# A nanobody against phosphoribosyl-ATP pyrophosphatase

The surface that this nanobody covered on phosphoribosyl-ATP pyrophosphatase was mostly helical. It offered small alanine side chains, accessible backbone groups and a hydrophobic patch running into a loop, with arginines and an aspartate nearby. Every structure and binding effect we will discuss was predicted by computer, and none was measured.

Target sequence: MKTFEDLFAELSAKAARRPEGSKTVAELDAGVHGIGKKVVEEAAEVWMACEYESDAEAAEEISQLLYHVQVMMIAKGMSLEDVYTHL

Starting nanobody: QVQLVESGGALVQPGGSLRLSCAASGFTVRNAIMRWYRQAPGKEREWVAGIFIKLGTISYEDSVEGRFTISRDDARNTVYLQMNSLKPEDTAVYYCAATLLSAPDMDIEYWGQGTQVTVSS

A model of the two together, with the target as the first chain:
Amino acid sequence: MKTFEDLFAELSAKAARRPEGSKTVAELDAGVHGIGKKVVEEAAEVWMACEYESDAEAAEEISQLLYHVQVMMIAKGMSLEDVYTHL
Amino acid sequence: QVQLVESGGALVQPGGSLRLSCAASGFTVRNAIMRWYRQAPGKEREWVAGIFIKLGTISYEDSVEGRFTISRDDARNTVYLQMNSLKPEDTAVYYCAATLLSAPDMDIEYWGQGTQVTVSS
Repeated sequence: MKTFEDLFAELSAKAARRPEGSKTVAELDAGVHGIGKKVVEEAAEVWMACEYESDAEAAEEISQLLYHVQVMMIAKGMSLEDVYTHL
Repeated sequence: QVQLVESGGALVQPGGSLRLSCAASGFTVRNAIMRWYRQAPGKEREWVAGIFIKLGTISYEDSVEGRFTISRDDARNTVYLQMNSLKPEDTAVYYCAATLLSAPDMDIEYWGQGTQVTVSS
């Protein structure tokens, strides 16, 4: 089972390597503005899924939001610890 | 102005060691993703190693893992590639590249001029 920490390590490695065809690299290359659009879009999907869809669909949308938040963290050079200290 | 200057390339015997340096100016290496690439004669440029200093992430191409070590010296604003157990197939021009975290988008890479590494008997 992939954890939030496992995902962050995976995405960070993609940033360091830039493998061809990576969607993560393409999103990083779009920059903070492009990543921010994805975060806002996915946050709306989470909201609608929690209002109107099944728990399974809502969990899938939440997982997608978490993915894009991690892409933003990586674009900004924010570690997991940087964020966890505010929880 | 962003500059990357590689140094340390030389002619070495198989099994030898060499340390490459990439001195950066115009930005702080801590605020960048630093990468080493190489290009052998008649081949396409290939990624060798990368370091995302702020996150502590280091990654290597499979054929060099265990033999090459990427590191940095923040005080000198420099990234290194320690190359051990060198083989003739490691012969290439080695390039340092950087993606700056402060850039408006991350698809812009800055490149050095390269340093020649030759491994031959």

Residues are numbered sequentially along each chain, without an antibody scheme.

At the start, the binder's Arg35 in CDR1 and Trp47 in the framework met the target from Ala15 to Arg18. CDR2 laid Leu55 on the patch around target Phe8 and Ile74, while CDR3 reached target Asp29 and Ala75. Each design was made from, and compared with, the best one so far, which I will call the reference.

## CDR1, CDR3 and the stretch around target Ala16

The first design combined p.Arg30Ser and p.Met106Leu, and predicted binding was essentially unchanged, so the starting nanobody remained the reference. Neither residue at CDR1 position 30 touched the target consistently. In CDR3, Met106 had rested on target Ala75, whereas leucine lay against Leu28 and made a backbone hydrogen bond to Arg18.

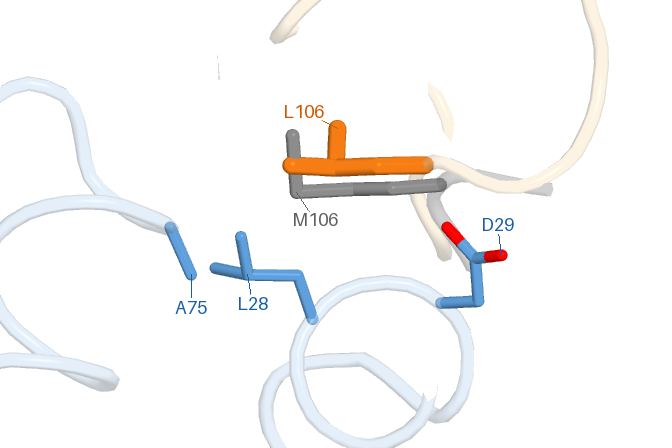
The p.Met106Leu substitution, with the old side chain in gray, the new one in orange and target Leu28, Asp29 and Ala75 in blue. In every panel, a dashed line is a polar contact in that particular model; only those that persist from model to model count as bonds in the text.

With p.Arg35Ser and p.Asp105Gly, the modelled interface deteriorated. Binder Arg35 had hydrogen-bonded to the backbone of target Ala15 and Ala16 and leaned on Arg18 despite their like charges, while Asp105 in CDR3 had no lasting contact. The variant could not be placed reliably. Serine was probably too short to make those bonds, although the two substitutions were not separated.

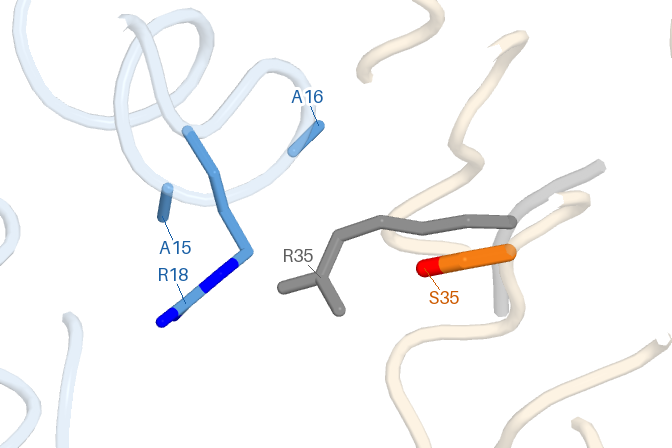
The p.Arg35Ser substitution beside target Ala15, Ala16 and Arg18.

In CDR2, p.Gly50Trp was predicted to impair binding severely. Gly50 had only grazed target Ala16, and the tryptophan variant had no dependable binding geometry. A plausible reading is that there was no room here for an indole ring.

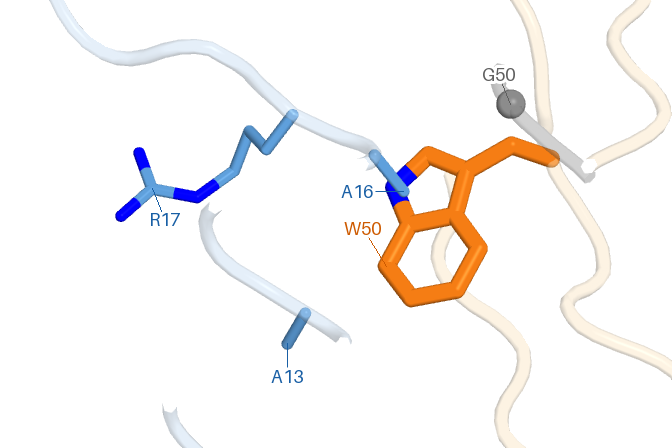
The p.Gly50Trp substitution with target Ala13, Ala16 and Arg17.

The design carrying p.Met106Tyr showed a sharp deterioration of the modelled interface. Methionine had packed against target Ala75, but with tyrosine the nanobody's placement became uncertain. Since leucine had been tolerated, this position seemed to suit an aliphatic chain better than a rigid aromatic ring.

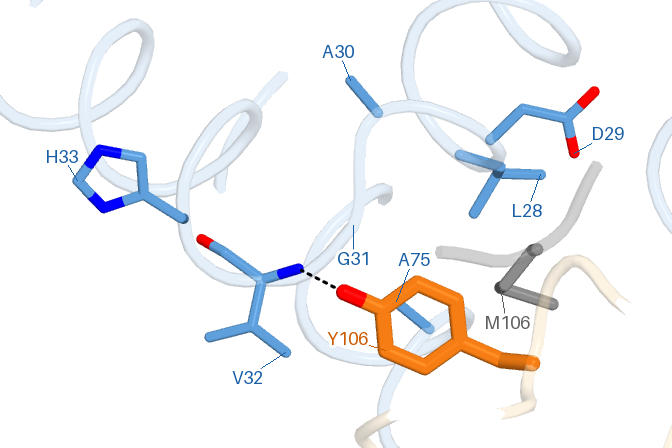
The p.Met106Tyr substitution with target Leu28 through His33 and Ala75.

Together, p.Arg35Lys and p.Leu101Tyr greatly impaired predicted binding, and no trustworthy complex emerged. Lysine kept the charge but lacked arginine's guanidinium group, which can donate several hydrogen bonds at once. In CDR3, tyrosine added bulk where Leu101 had only brushed target Ile74, Ala75 and Gly77. Either change could have been responsible.

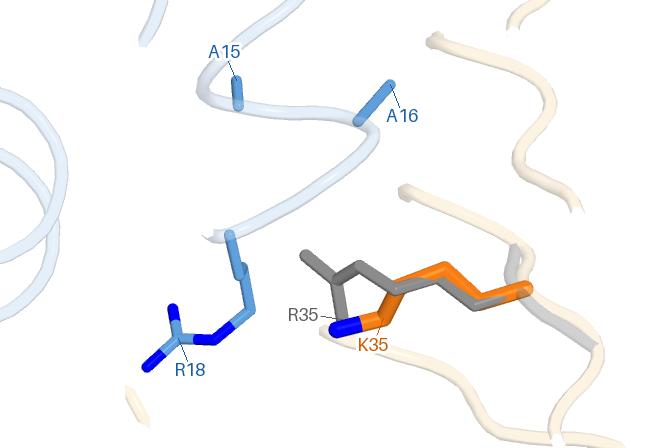
The p.Arg35Lys substitution, overlaid on the reference pose, with target Ala15, Ala16 and Arg18.

On its own, p.Arg35Trp made the modelled interface much worse and left the pose unresolved. Tryptophan removed the like-charge pairing with target Arg18, but presumably could not bridge the backbone of Ala15 and Ala16. Those hydrogen bonds appeared to outweigh any repulsion.

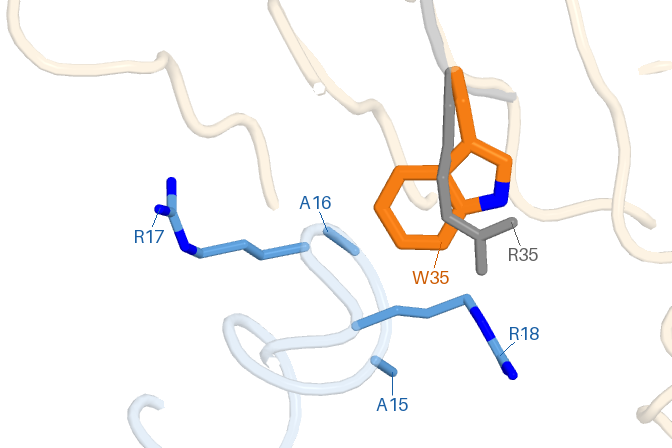
The p.Arg35Trp substitution, overlaid on the reference pose, with target Ala15 through Arg18.

## CDR2 and its neighbours

The pair p.Lys54Arg and p.Leu55His was predicted to impair binding heavily. Binder Lys54 had touched target Gly77, and Leu55 had nestled among Phe8, Ile74, Gly77, Met78 and Ser79. The variant gave no reliable arrangement to inspect. A polar histidine would be expected to suit this largely nonpolar patch poorly, though the arginine may have contributed.

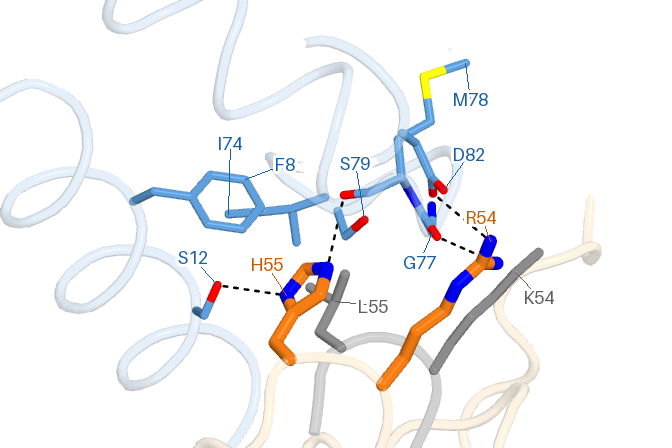
The p.Lys54Arg and p.Leu55His substitutions near target Phe8, Ile74, Gly77 and Met78.

When p.Leu55Tyr came with p.Leu101Thr, the modelled interface deteriorated steeply, and the binding mode was unclear. Tyrosine may have been too large for leucine's place by target Phe8 and Ile74. Threonine, meanwhile, offered less nonpolar surface toward target Ala75 and Gly77, so the loss could not be assigned to one position.

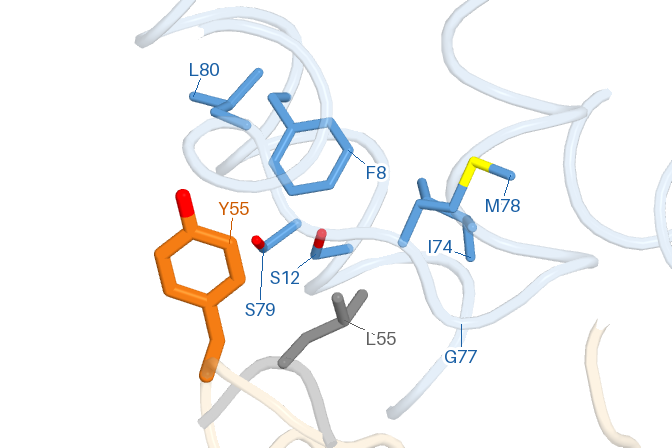
The p.Leu55Tyr substitution near target Phe8, Ser12, Ile74 and Met78.

Combining p.Arg35Lys with p.Gly50Ala caused a large drop in predicted binding. Both were chemically conservative, yet the nanobody could no longer be positioned with confidence. Both original residues had faced target Ala16, where lysine may have missed the backbone bonds, or even an added methyl group may have crowded the surface.

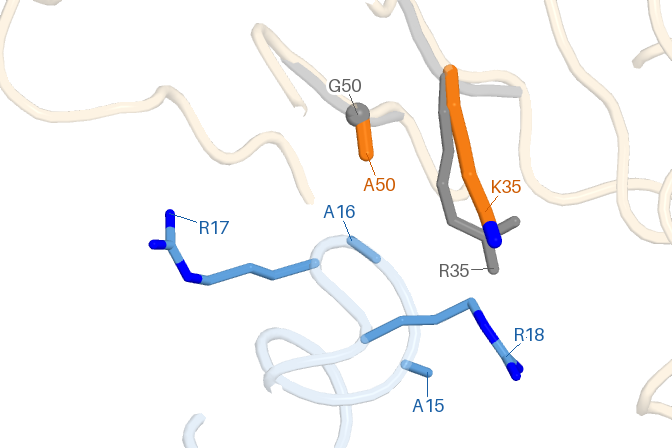
The p.Arg35Lys and p.Gly50Ala substitutions, overlaid on the reference pose, with target Ala15 through Arg18.

## CDR3 beside target Leu28 and Asp29

Within CDR3, p.Leu101Tyr and p.Asp107Ile were predicted to impair binding greatly. Binder Leu101 had skimmed the surface around target Ala75, and Asp107 had lain against Asp29. With no credible pose, the new contacts were unknown. Added bulk at either position might have disturbed the loop's fit.

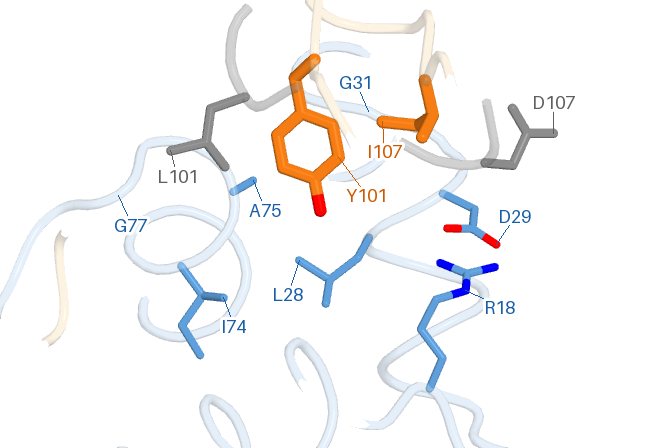
The p.Leu101Tyr and p.Asp107Ile substitutions, overlaid on the reference pose, near target Asp29, Ile74, Ala75 and Gly77.

With p.Met106Leu and p.Asp107Gly, the modelled interface improved greatly, and this design became the reference. Leu106 again exchanged target Ala75 for Leu28 and a backbone hydrogen bond to Arg18. Gly107 bonded through its backbone to target Asp29, where two aspartates had previously met. Binder Asp105 also settled against Asp29, while Ile33 lost target Ala15.

The leucine had brought no gain in the first design, so relief of charge repulsion and a more pliable backbone at 107 offered a likely explanation. The glycine was never introduced alone, however.

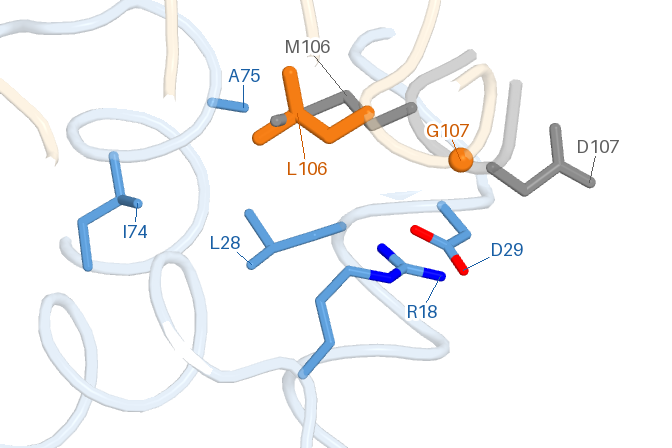
The p.Met106Leu and p.Asp107Gly substitutions near target Arg18, Leu28, Asp29 and Ala75.

On that background, p.Asp105Pro impaired predicted binding. Proline gave up the aspartate's contact with target Asp29, and neighbouring binder Leu106 lost its backbone bond to target Arg18. The ring probably restricted the loop to a less suitable shape.

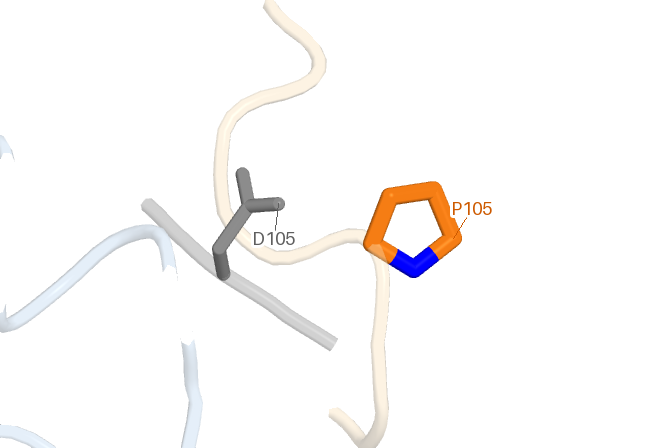
The p.Asp105Pro substitution, with the previous binder overlaid on the new pose and no target residue near enough to draw.

At the same position, p.Asp105Asn improved predicted binding and was carried into the new reference. Asparagine lay against target Asp29 just as aspartate had, which suggested that the benefit came from removing a negative charge beside another. Proline had also removed that charge, but had sacrificed the contact.

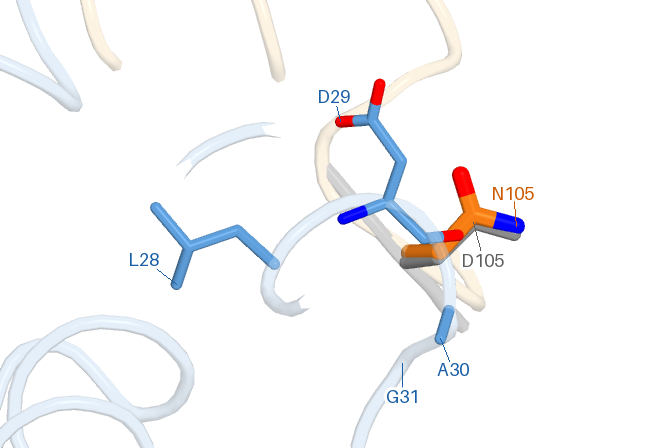
The p.Asp105Asn substitution with target Leu28, Asp29, Ala30 and Gly31.

## The patch around target Phe8 and Ser12

Back in CDR2, p.Leu55Asn with p.Thr57Met made the modelled interface deteriorate sharply. Asn55 still touched target Phe8 and Ser79 and formed a hydrogen bond to Ser12, but lost Ile74, Gly77 and Met78. Met57 kept threonine's contact with target Ser12 and added Ala13, and binder Leu101 reached target Gly77. These additions apparently could not replace leucine's hydrophobic packing, although the methionine may have carried its own cost.

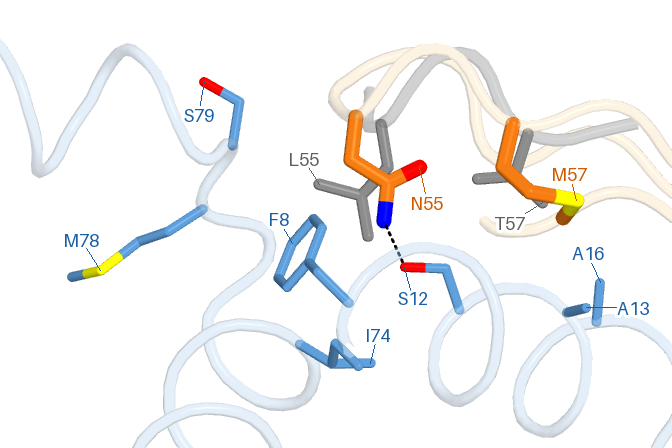
The p.Leu55Asn and p.Thr57Met substitutions near target Phe8, Ser12, Ala13, Ile74 and Ser79.

## CDR3 between target Arg18 and Asp29

The substitution p.Gly107Asn was predicted to impair binding. Asparagine preserved the backbone hydrogen bond to target Asp29 and even added packing against it, so the contacts alone did not explain the loss. Perhaps the loop favored glycine's small size or conformational freedom, beyond its lack of charge.

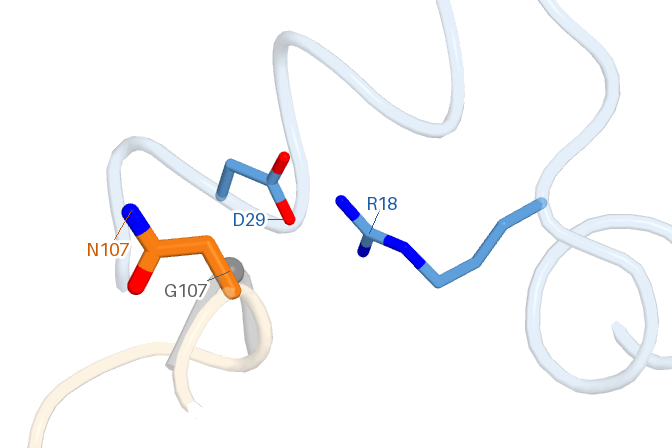
The p.Gly107Asn substitution with target Arg18 and Asp29.

After p.Thr99Ile, the modelled interface deteriorated. Threonine had made no persistent contact, whereas isoleucine pressed on target Arg18. Binder Arg35 switched a hydrogen bond from the backbone of target Ala15 to that of Arg17, and binder Tyr60 gained a backbone bond to Arg17. The new packing may have come at the price of displacing Arg35.

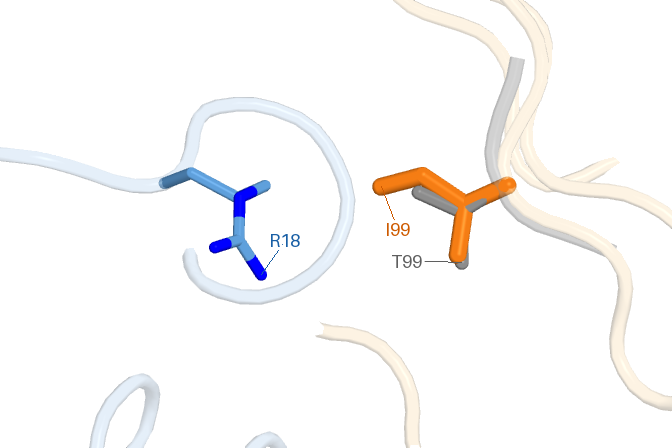
The p.Thr99Ile substitution beside target Arg18.

The design with p.Pro104Thr had weaker predicted binding than the reference. Both residues made only glancing contact with target Gly31 and Val32, which left the result unexplained. Proline may have helped by holding CDR3 in shape.

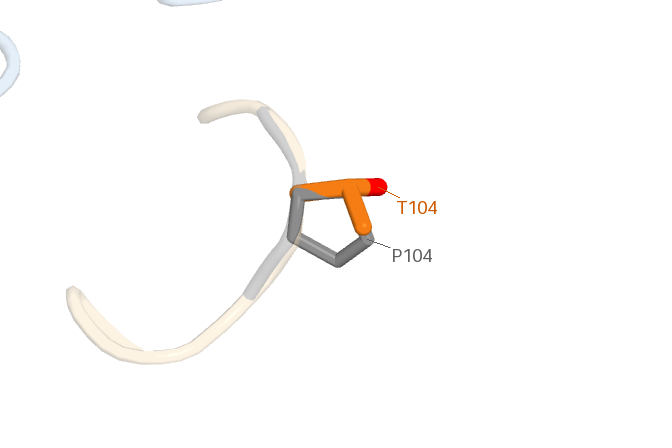
The p.Pro104Thr substitution, with no target residue close enough to appear.

Together, p.Leu106Met and p.Glu109Ile improved the modelled interface, and both passed into the reference. Met106 kept leucine's backbone bonds to target Arg18 and Leu28, and packed against Ala75 as well as Leu28. Ile109 replaced a salt bridge to target Arg18 with packing, plausibly because arginine also offers a hydrocarbon stem. Binder Leu101 gained target Gly77. Broader nonpolar contact may have outweighed the lost ion pair, but neither substitution could be credited separately.

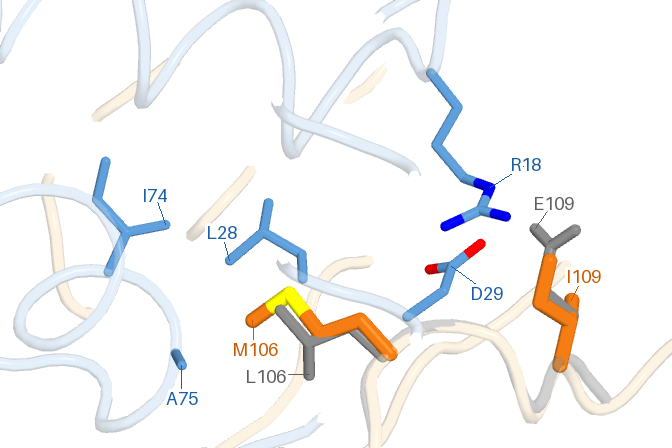
The p.Leu106Met and p.Glu109Ile substitutions near target Arg18, Leu28, Asp29 and Ala75.

## CDR2 facing target Ala15 and Ala16

The substitution p.Phe52Ile was predicted to improve binding and was retained. Phenylalanine had touched target Ala15 and Gly77, whereas isoleucine sat on Ala16, which binder Trp47 now packed against too. Binder Ser102 gained a backbone-to-backbone hydrogen bond with target Ala75 and another hydrogen bond to Lys76.

In exchange, binder Ile33 left target Ala16, Asn105 left target Asp29, and Met106 lost its bond to target Arg18. Such widespread changes suggested that the smaller side chain let the nanobody settle differently.

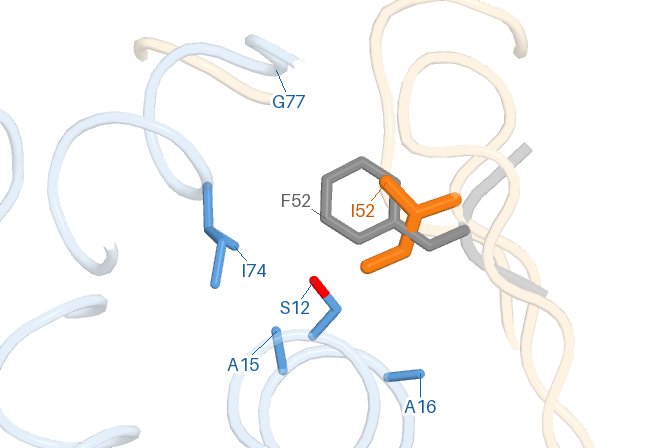
The p.Phe52Ile substitution near target Ala15, Ala16, Ile74 and Gly77.

## The interface as a whole

That design was the best overall, with predicted binding far better than at the start. It carried p.Phe52Ile, p.Asp105Asn, p.Asp107Gly and p.Glu109Ile, with methionine back at position 106.

Final nanobody: QVQLVESGGALVQPGGSLRLSCAASGFTVRNAIMRWYRQAPGKEREWVAGIIIKLGTISYEDSVEGRFTISRDDARNTVYLQMNSLKPEDTAVYYCAATLLSAPNMGIIYWGQGTQVTVSS

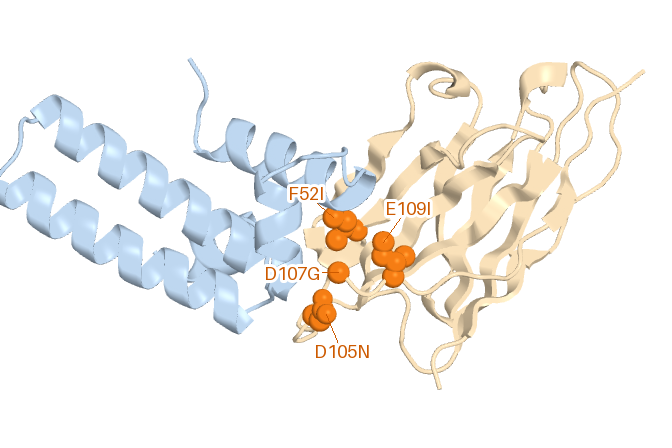
The final complex, with the target in pale blue, the binder in pale orange and side chains that differ from the start as orange spheres.

So what did this target ask of a binder? In the confidently modelled final complex, binder Arg35 and Trp47 held the target backbone around Ala16, while Leu55 covered the patch at target Phe8, Ile74 and Met78. The predictions favored keeping arginine at 35 and leucine at 55, with glycine at 50 and a compact aliphatic residue at 52.

In CDR3, Ser102 and Met106 bonded to the backbone of target Ala75 and Asp29, respectively. The predictions favored proline at 104, neutral asparagine at 105 and glycine at 107, along with methionine at 106 paired with isoleucine at 109. They argued against acidic side chains beside target Asp29, aromatic bulk at binder positions 35, 50 and 106, and isoleucine at 99. On the less direct evidence of paired substitutions, they also disfavored polar replacements for Leu55.